The starting design is a nanobody set against an acyltransferase from Lactobacillaceae. Its CDR3 runs along a target strand, while CDR2 and part of the framework cover a neighbouring helix.

Target sequence: MINLGTNGPPTKHDINSVLKTVGSKRQIFWINTRVPRHWQNTTNRLISQTAKKHANVHVVNWYRASKGHAGWFASDRVHVDLTGAIHYTHTLAAEIAKDLN

Starting nanobody: QVQLQESGGGLVQPGGSLRLSCSASGSDSIFPSMGWYRQALGKQRELVANITIYGITLYIDSVKGRFTISRDNAKNMVYLQMNSLKPEDTAVYFCNALELLGPHHGAFVLYWGQGTQVTVSS

Co-folded model of the target and the binder:
Amino acid sequence: MINLGTNGPPTKHDINSVLKTVGSKRQIFWINTRVPRHWQNTTNRLISQTAKKHANVHVVNWYRASKGHAGWFASDRVHVDLTGAIHYTHTLAAEIAKDLN
Amino acid sequence: QVQLQESGGGLVQPGGSLRLSCSASGSDSIFPSMGWYRQALGKQRELVANITIYGITLYIDSVKGRFTISRDNAKNMVYLQMNSLKPEDTAVYFCNALELLGPHHGAFVLYWGQGTQVTVSS
């Protein structure tokens, strides 16, 4: 299981490091998070702000897609179960398809 | 730098089969997500199938039951077995892969192959 967004918000240094490493020509897909943690909204805001400032950064809005779907999460309420993983993958793939057109 | 190379496209009759392959080279990274997209003439590129490193698959409805995506993690290969092909499956098929960036939380770089033509001639 990829541990996405479960270890706290990225720092501004982490964000800048990603942007510098990739440059402006490659497309970055940044998945936001739904976790029962106090830093959730800060993480999601930083991801959205980064996407607003950089045309090559695209938000994969898992937070919105997973709204109201507690059954997509394992008992720890952090990691997805099988159903959640299918929808997580769909959310990512749909964003990729959208940004190509 | 990651490079993706597709193979296995071609011309087939309706009802025929093809197997597409895609290799990822130029990185020791494991790719959490690999997939196949297609673009028919005059249309937008669309998802066909996706597979995660843990084997979770996703298919669009029009190919479900006919196409099978699989991967070989040791070789960084992804495959699309296409059975019961229809003229509507005619398109350029593109492999993609997502590379997870370092210690970053949920950021992926997307790589595309050059595409391979699949033509189903009635």
């Amino acid at each position: 299981m990829i541990n996405l967004g479960t270890n706290g918000p990225p720092t501004k240094h982490d964000i800048n490091s990603v942007l510098k490493t990739v440059g402006s020509k490659r497309q970055i897909f940044w998945i936001n998070t739904r976790v029962p943690r106090h830093w959730q909204n800060t993480t999601n805001r930083l991801i959205s702000q980064t996407a607003k400032k950089h045309a090559n950064v695209h938000v994969v809005n898992w937070y919105r897609a997973s709204k109201g779907h507690a059954g997509w999460f394992a008992s720890d309420r952090v990691h997805v179960d099988l159903t959640g993983a299918i929808h997580y993958t769909h959310t990512l793939a749909a964003e990729i398809a959208k940004d190509l057109n | 730098q990651v490079q993706l190379q597709e193979s296995g496209g071609g011309l087939v009759q309706p009802g025929g089969s093809l197997r597409l392959s895609c290799s990822a080279s130029g990185s020791d990274s494991i790719f959490p997500s690999m997939g196949w997209y297609r673009q028919a003439l005059g249309k937008q590129r669309e998802l066909v199938a996706n597979i995660t490193i843990y084997g979770i698959t996703l298919y669009i409805d029009s190919v479900k039951g006919r196409f099978t995506i699989s991967r070989d993690n040791a070789k960084n290969m992804v495959y699309l077995q296409m059975n019961s092909l229809k003229p509507e499956d005619t398109a350029v098929y593109f492999c993609n892969a997502l590379e997870l960036l370092g210690p970053h939380h949920g950021a992926f770089v997307l790589y595309w192959g050059q595409g391979t033509q699949v033509t189903v001639s009635s």

Numbering is sequential along each chain, not by an antibody scheme. All structures and outcomes here are predicted, and none is measured.

Binder G106, F108 and L110 form backbone hydrogen bonds with target I31, F29 and Q27, respectively, and binder L101 rests on target V18 and V22. Binder Y37, L47, I56, L58, L98 and W112 cover the target helix from L82 to A97. Each round mutates the reference, meaning the best design so far, which is initially this one.

The first round makes S33N in CDR1, which is predicted to leave binding about unchanged. Serine only grazes target L92, and the longer asparagine grazes T89 as well, probably too lightly to matter. The reference stands.

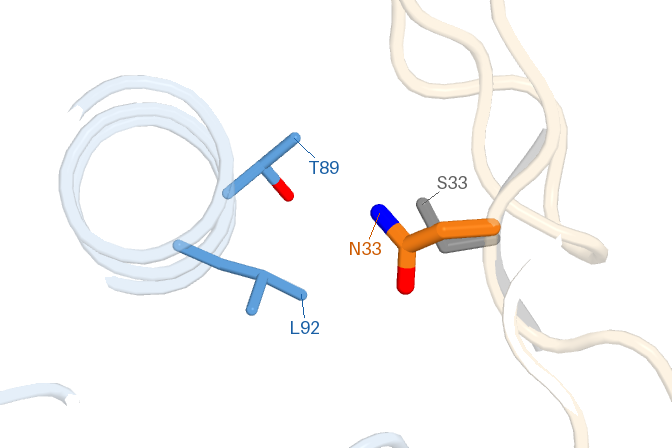
S33N beside target T89 and L92, with the old side chain gray, the new one orange and target residues blue. In every panel, a dashed line is a polar contact in that particular model; some don't hold up in repeat predictions, and the text doesn't count them.

L58V, in CDR2, gives predicted binding equivalent to the reference. Valine keeps leucine's contacts with target T89 and H90 and adds I86, while binder Y54 loses its hydrogen bond to target M1. Either aliphatic residue seems to suit this helix face, and the mutation is not kept.

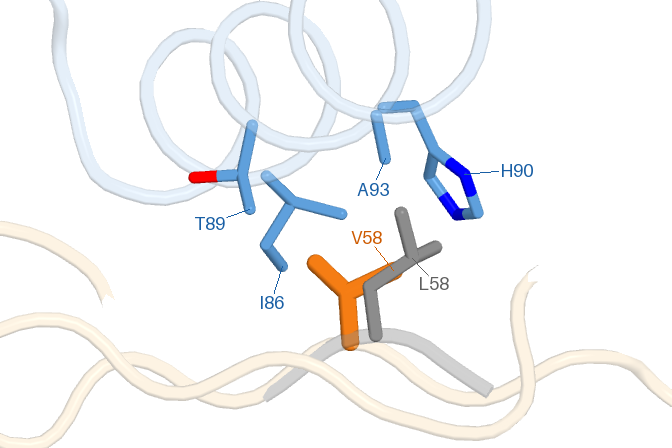
L58V with target I86, T89, H90 and A93.

With G106P in CDR3, the binder is expected to hold the target about as firmly. Proline preserves the backbone bond to target I31, presumably through its carbonyl, and packs against L4 and I31. The added contact brings no clear gain, so the reference stays.

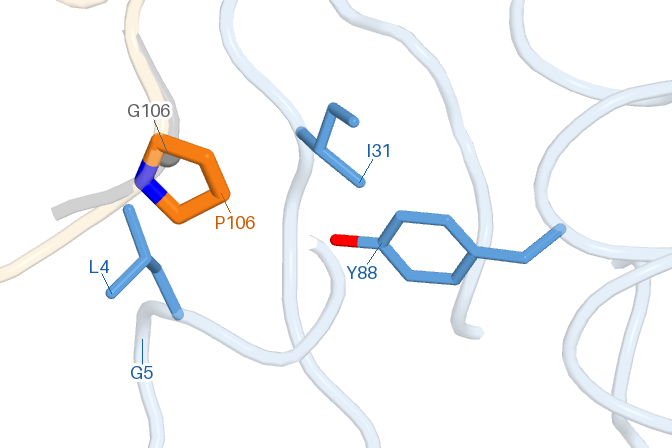
G106P with target L4, G5, I31 and Y88.

The next round combines L100Q, G106P and A107V in CDR3, and the predicted interaction benefits. Binder Q100 brushes target N3 where leucine brushed I2. Binder P106 lies against target N3, L4, G5 and I31, and V107 adds V18 to alanine's contact with W30. Valine's greater nonpolar surface and preference for strands may help, but only proline has been tried alone, without effect. All three mutations enter the reference.

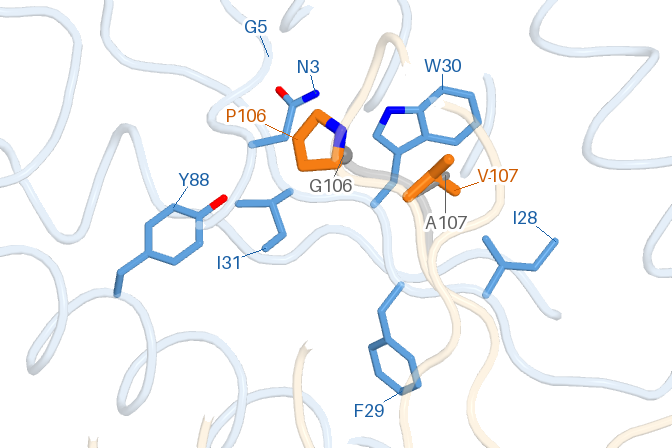
G106P and A107V with target N3, G5 and I28 to I31.

Y54G, in CDR2, is predicted to leave the binder about as good as the reference. Tyrosine here only skims target M1 and I2, and glycine makes no lasting contact, so the ring appears dispensable. The mutation is not retained.

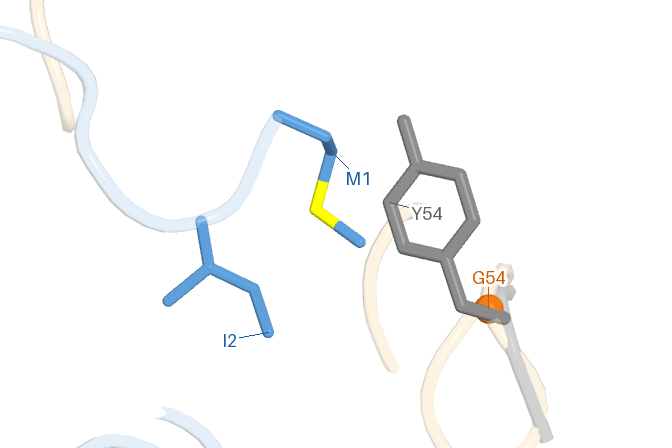
Y54G with target M1 and I2.

T57I, also in CDR2, gives stronger predicted binding and is carried forward. Neither residue touches the target steadily, although neighbouring binder I56 gains contact with target T89. The effect may be indirect; the contacts do not settle it.

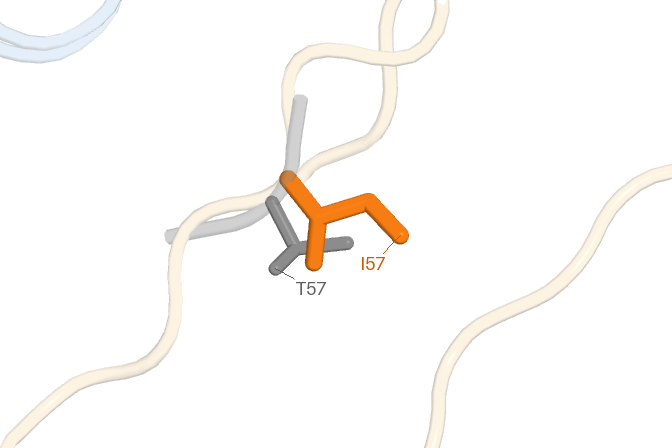
T57I, with no target residue near enough to draw.

With L58F, P103I and Y111K, the binder is expected to hold far less firmly. Binder F58 loses leucine's contacts with target T89 and H90, perhaps because the ring is too bulky. Binder I103 gains a backbone bond to target N3, but K111 replaces tyrosine's packing on target R26 with a nearby like charge. Binder Y37 also loses its hydrogen bond to target A93. The causes cannot be separated, and the set is dropped.

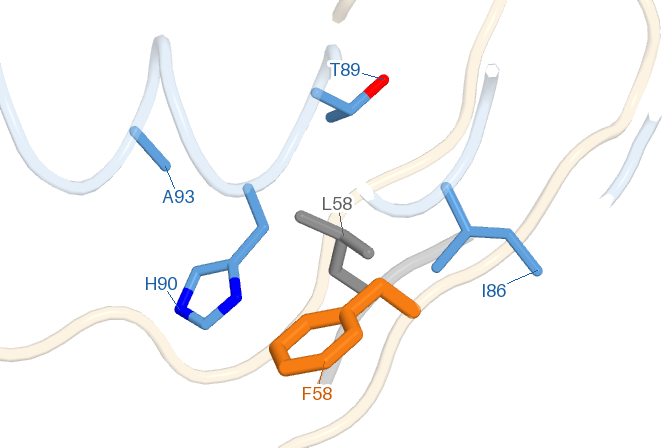
L58F with target I86, T89, H90 and A93.

S33N returns on the current reference, and the predicted interaction is essentially unaffected. Asparagine again grazes target T89 and L92, where serine now has no steady contact, while binder I56 slips off T89. The reference stands.

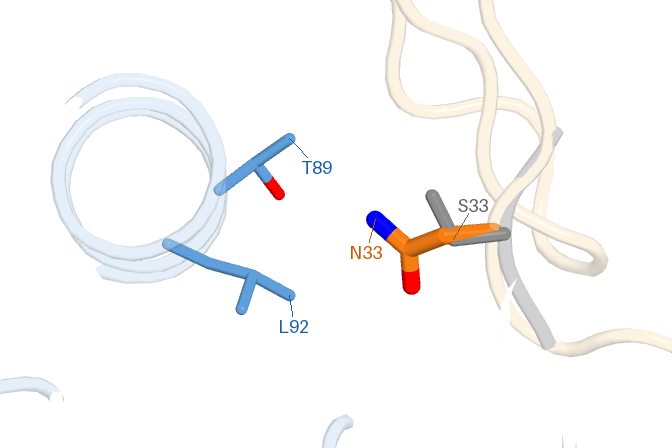
S33N with target T89 and L92.

Together, S33N, L58V and G102L are predicted to make a far better binder, which becomes the reference. Binder N33 and V58 repeat their earlier contacts. In CDR3, L102 packs on target D14 and V18, where glycine made no steady contact, while H105 gives up D14. Binder L101 gains target I28, and N50 gains T89 and A93. Since the other two mutations were neutral alone, leucine covering this helix is a plausible cause, though it is not isolated.

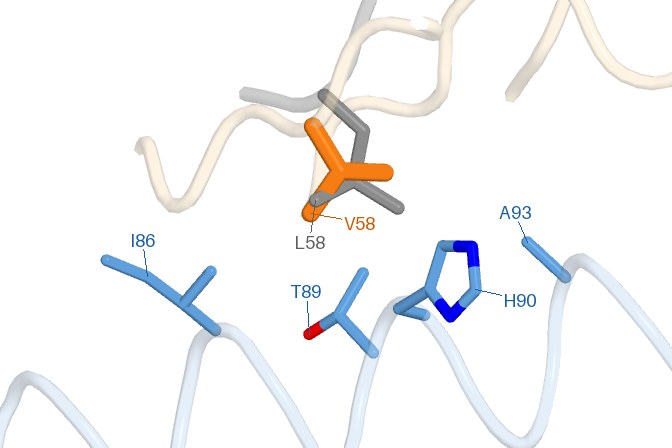
L58V with target I86, T89, H90 and A93.

Q100F, P106F and F108R give weaker predicted binding and are discarded. Binder F100 finds no steady contact, and R108 loses target L4. Binder F106 abandons the backbone bond to target I31 and lies against P10, D14, I15, V18 and W30, while L101 loses V18, V22 and I28. The new ring may be displacing useful packing.

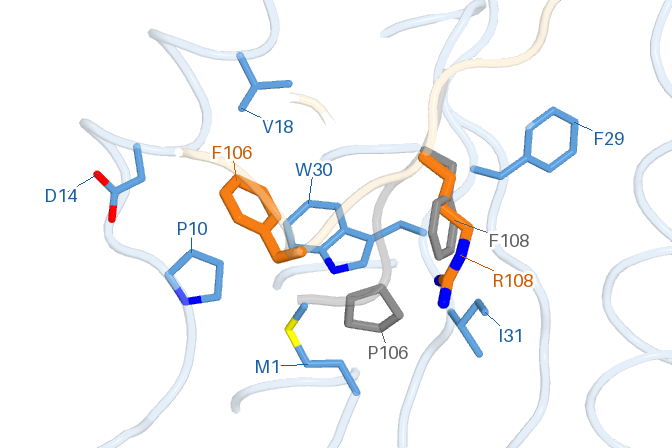
P106F and F108R with target P10, D14, V18 and F29 to I31.

With L98I, L102F and Y111D, the modelled hold is much looser. Binder I98 keeps target L92 and I96, F102 shifts from D14 toward T21 and V22, and D111 forms a salt bridge with target R26. Meanwhile, binder Y37 and L47 lose packing on target A93, I96 and A97, which may outweigh the favourable charge pair. None is kept.

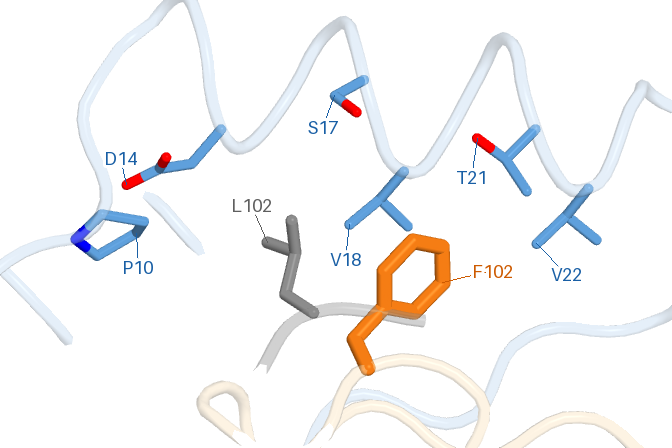
L102F with target D14, V18, T21 and V22.

Under N50Y, T52P and F108T, the predicted interaction suffers greatly. In CDR2, Y50 keeps target T89 but loses A93, and P52 loses threonine's contact with T89. Binder T108 adds a hydrogen bond to the backbone of target F29 but gives up the ring's packing on L4 and I31. Lost packing at several sites probably contributes, and the reference stays.

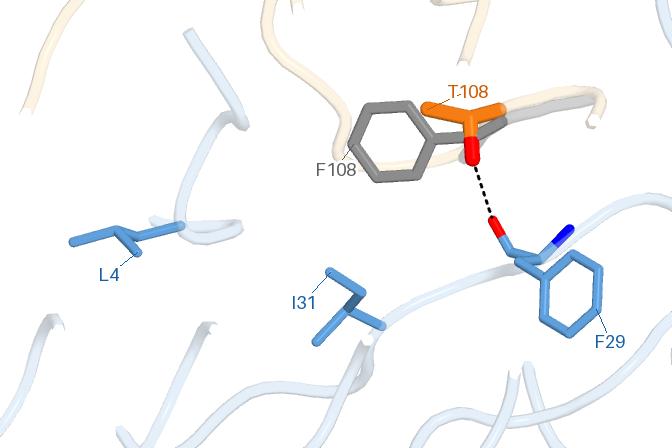
F108T with target L4, F29 and I31.

F108R alone is predicted to make a poorer binder and is not kept. The backbone bond to target F29 survives, but packing on L4 and I31 disappears, and binder L101 loses target V22 and I28. A flexible, charged side chain appears to be a poor substitute for phenylalanine on this nonpolar patch.

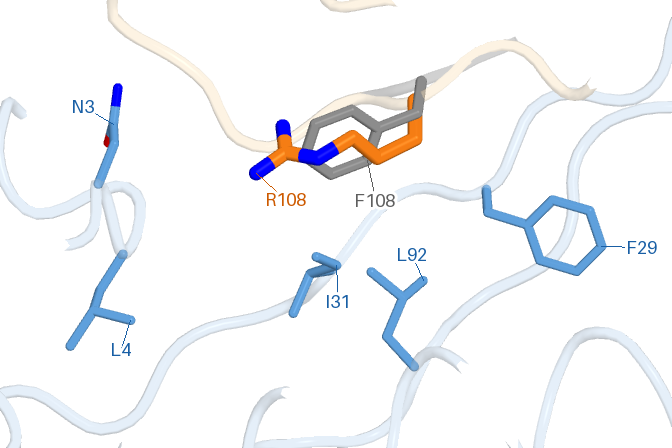
F108R with target L4, F29, I31 and L92.

L98F, L102I and P106L give far weaker predicted binding and are set aside. Binder F98 adds target F29, I102 keeps D14 and V18, and L106 loses G5. Binder Y37, however, loses its hydrogen bond to target A93 and its contact with A97. The larger residue at 98 might push the framework off the helix, but it is not tested alone.

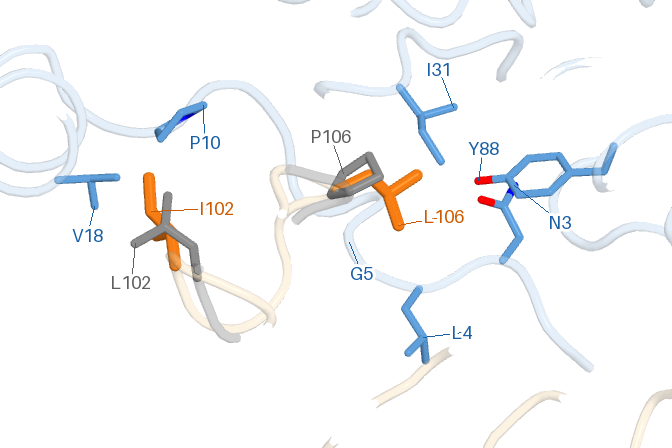
P106L and L102I with target L4, G5, V18 and I31.

With P106D, V107R and F108A, the binder is expected to hold far less firmly. Binder D106 hydrogen-bonds to target W30 and R107 still packs on it, but positions 106 and 108 both lose their packing on target L4 and I31. Binder L101 and L102 also lose contacts. The strand's backbone bonds at 106 and 108 persist, suggesting that they are insufficient without nonpolar cover. The reference stands.

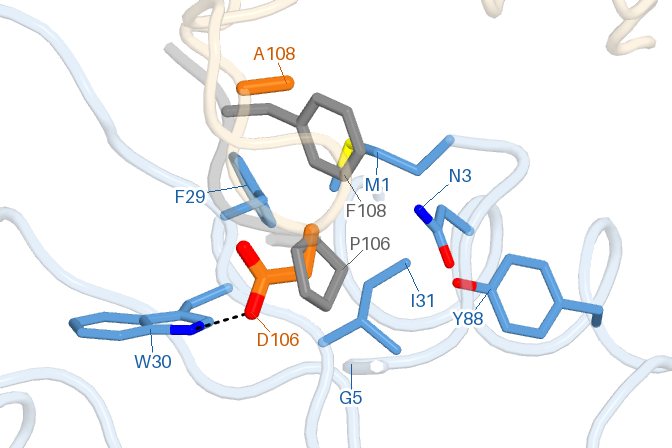
P106D and F108A with target M1, G5 and F29 to I31.

P32A, N33S and I53V leave the predicted interaction about the same and are not adopted. Binder positions 32 and 53 have no steady contact before or after, and serine forfeits only light touches on target T89 and L92. This further suggests that N33 contributes little.

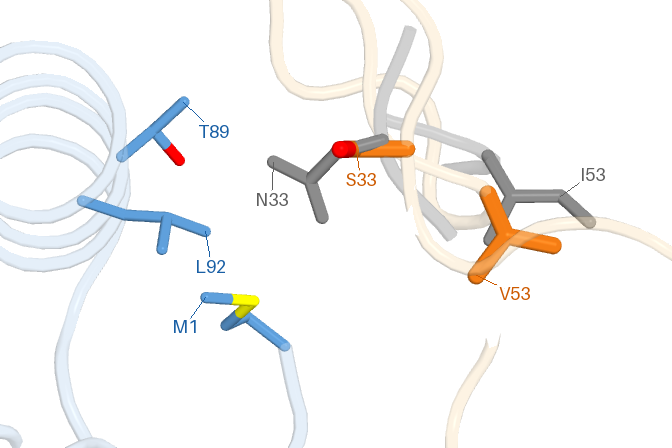
N33S and I53V with target M1, T89 and L92.

The best design overall carries S33N, T57I, L58V, L100Q, G102L, G106P and A107V. It is predicted to bind far better than the start, with a confidently modelled interface.

Final nanobody: QVQLQESGGGLVQPGGSLRLSCSASGSDSIFPNMGWYRQALGKQRELVANITIYGIIVYIDSVKGRFTISRDNAKNMVYLQMNSLKPEDTAVYFCNALEQLLPHHPVFVLYWGQGTQVTVSS

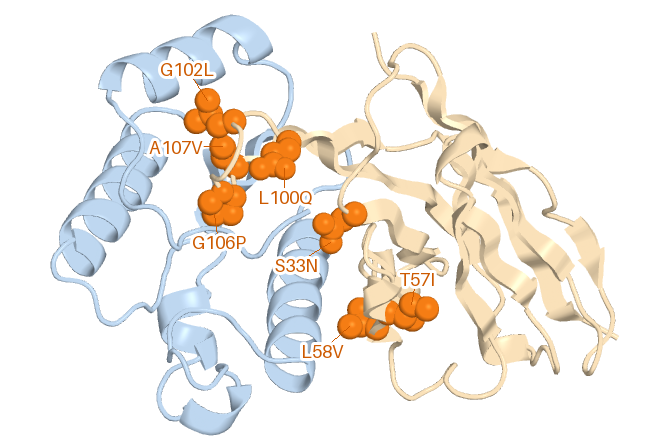
The final complex, with the target pale blue, the binder pale orange and side chains that differ from the start as orange spheres.

The predictions favour a CDR3 that pairs with target Q27, F29 and I31 through its backbone and covers the surroundings with nonpolar side chains. Binder F108, over target L4 and I31, has the most direct support. Proline at 106, valine at 107 and leucines at 101 and 102 complete this surface, although their individual contributions are unresolved. On the long target helix, the favoured arrangement keeps binder Y37 against A93, I96 and A97, leucine at 98 and a modest aliphatic residue at 58. Isoleucine at 57 helps without steady contact, whereas positions 32, 33, 53 and 54 appear tolerant.

The clearest thing to avoid is arginine in place of binder F108. Evidence from combined mutations also argues against small residues at 108, aromatic rings at 58, 98, 102 or 106, and either charge in place of Y111. In these models, a new hydrogen bond or salt bridge does not rescue a design that loses its nonpolar packing.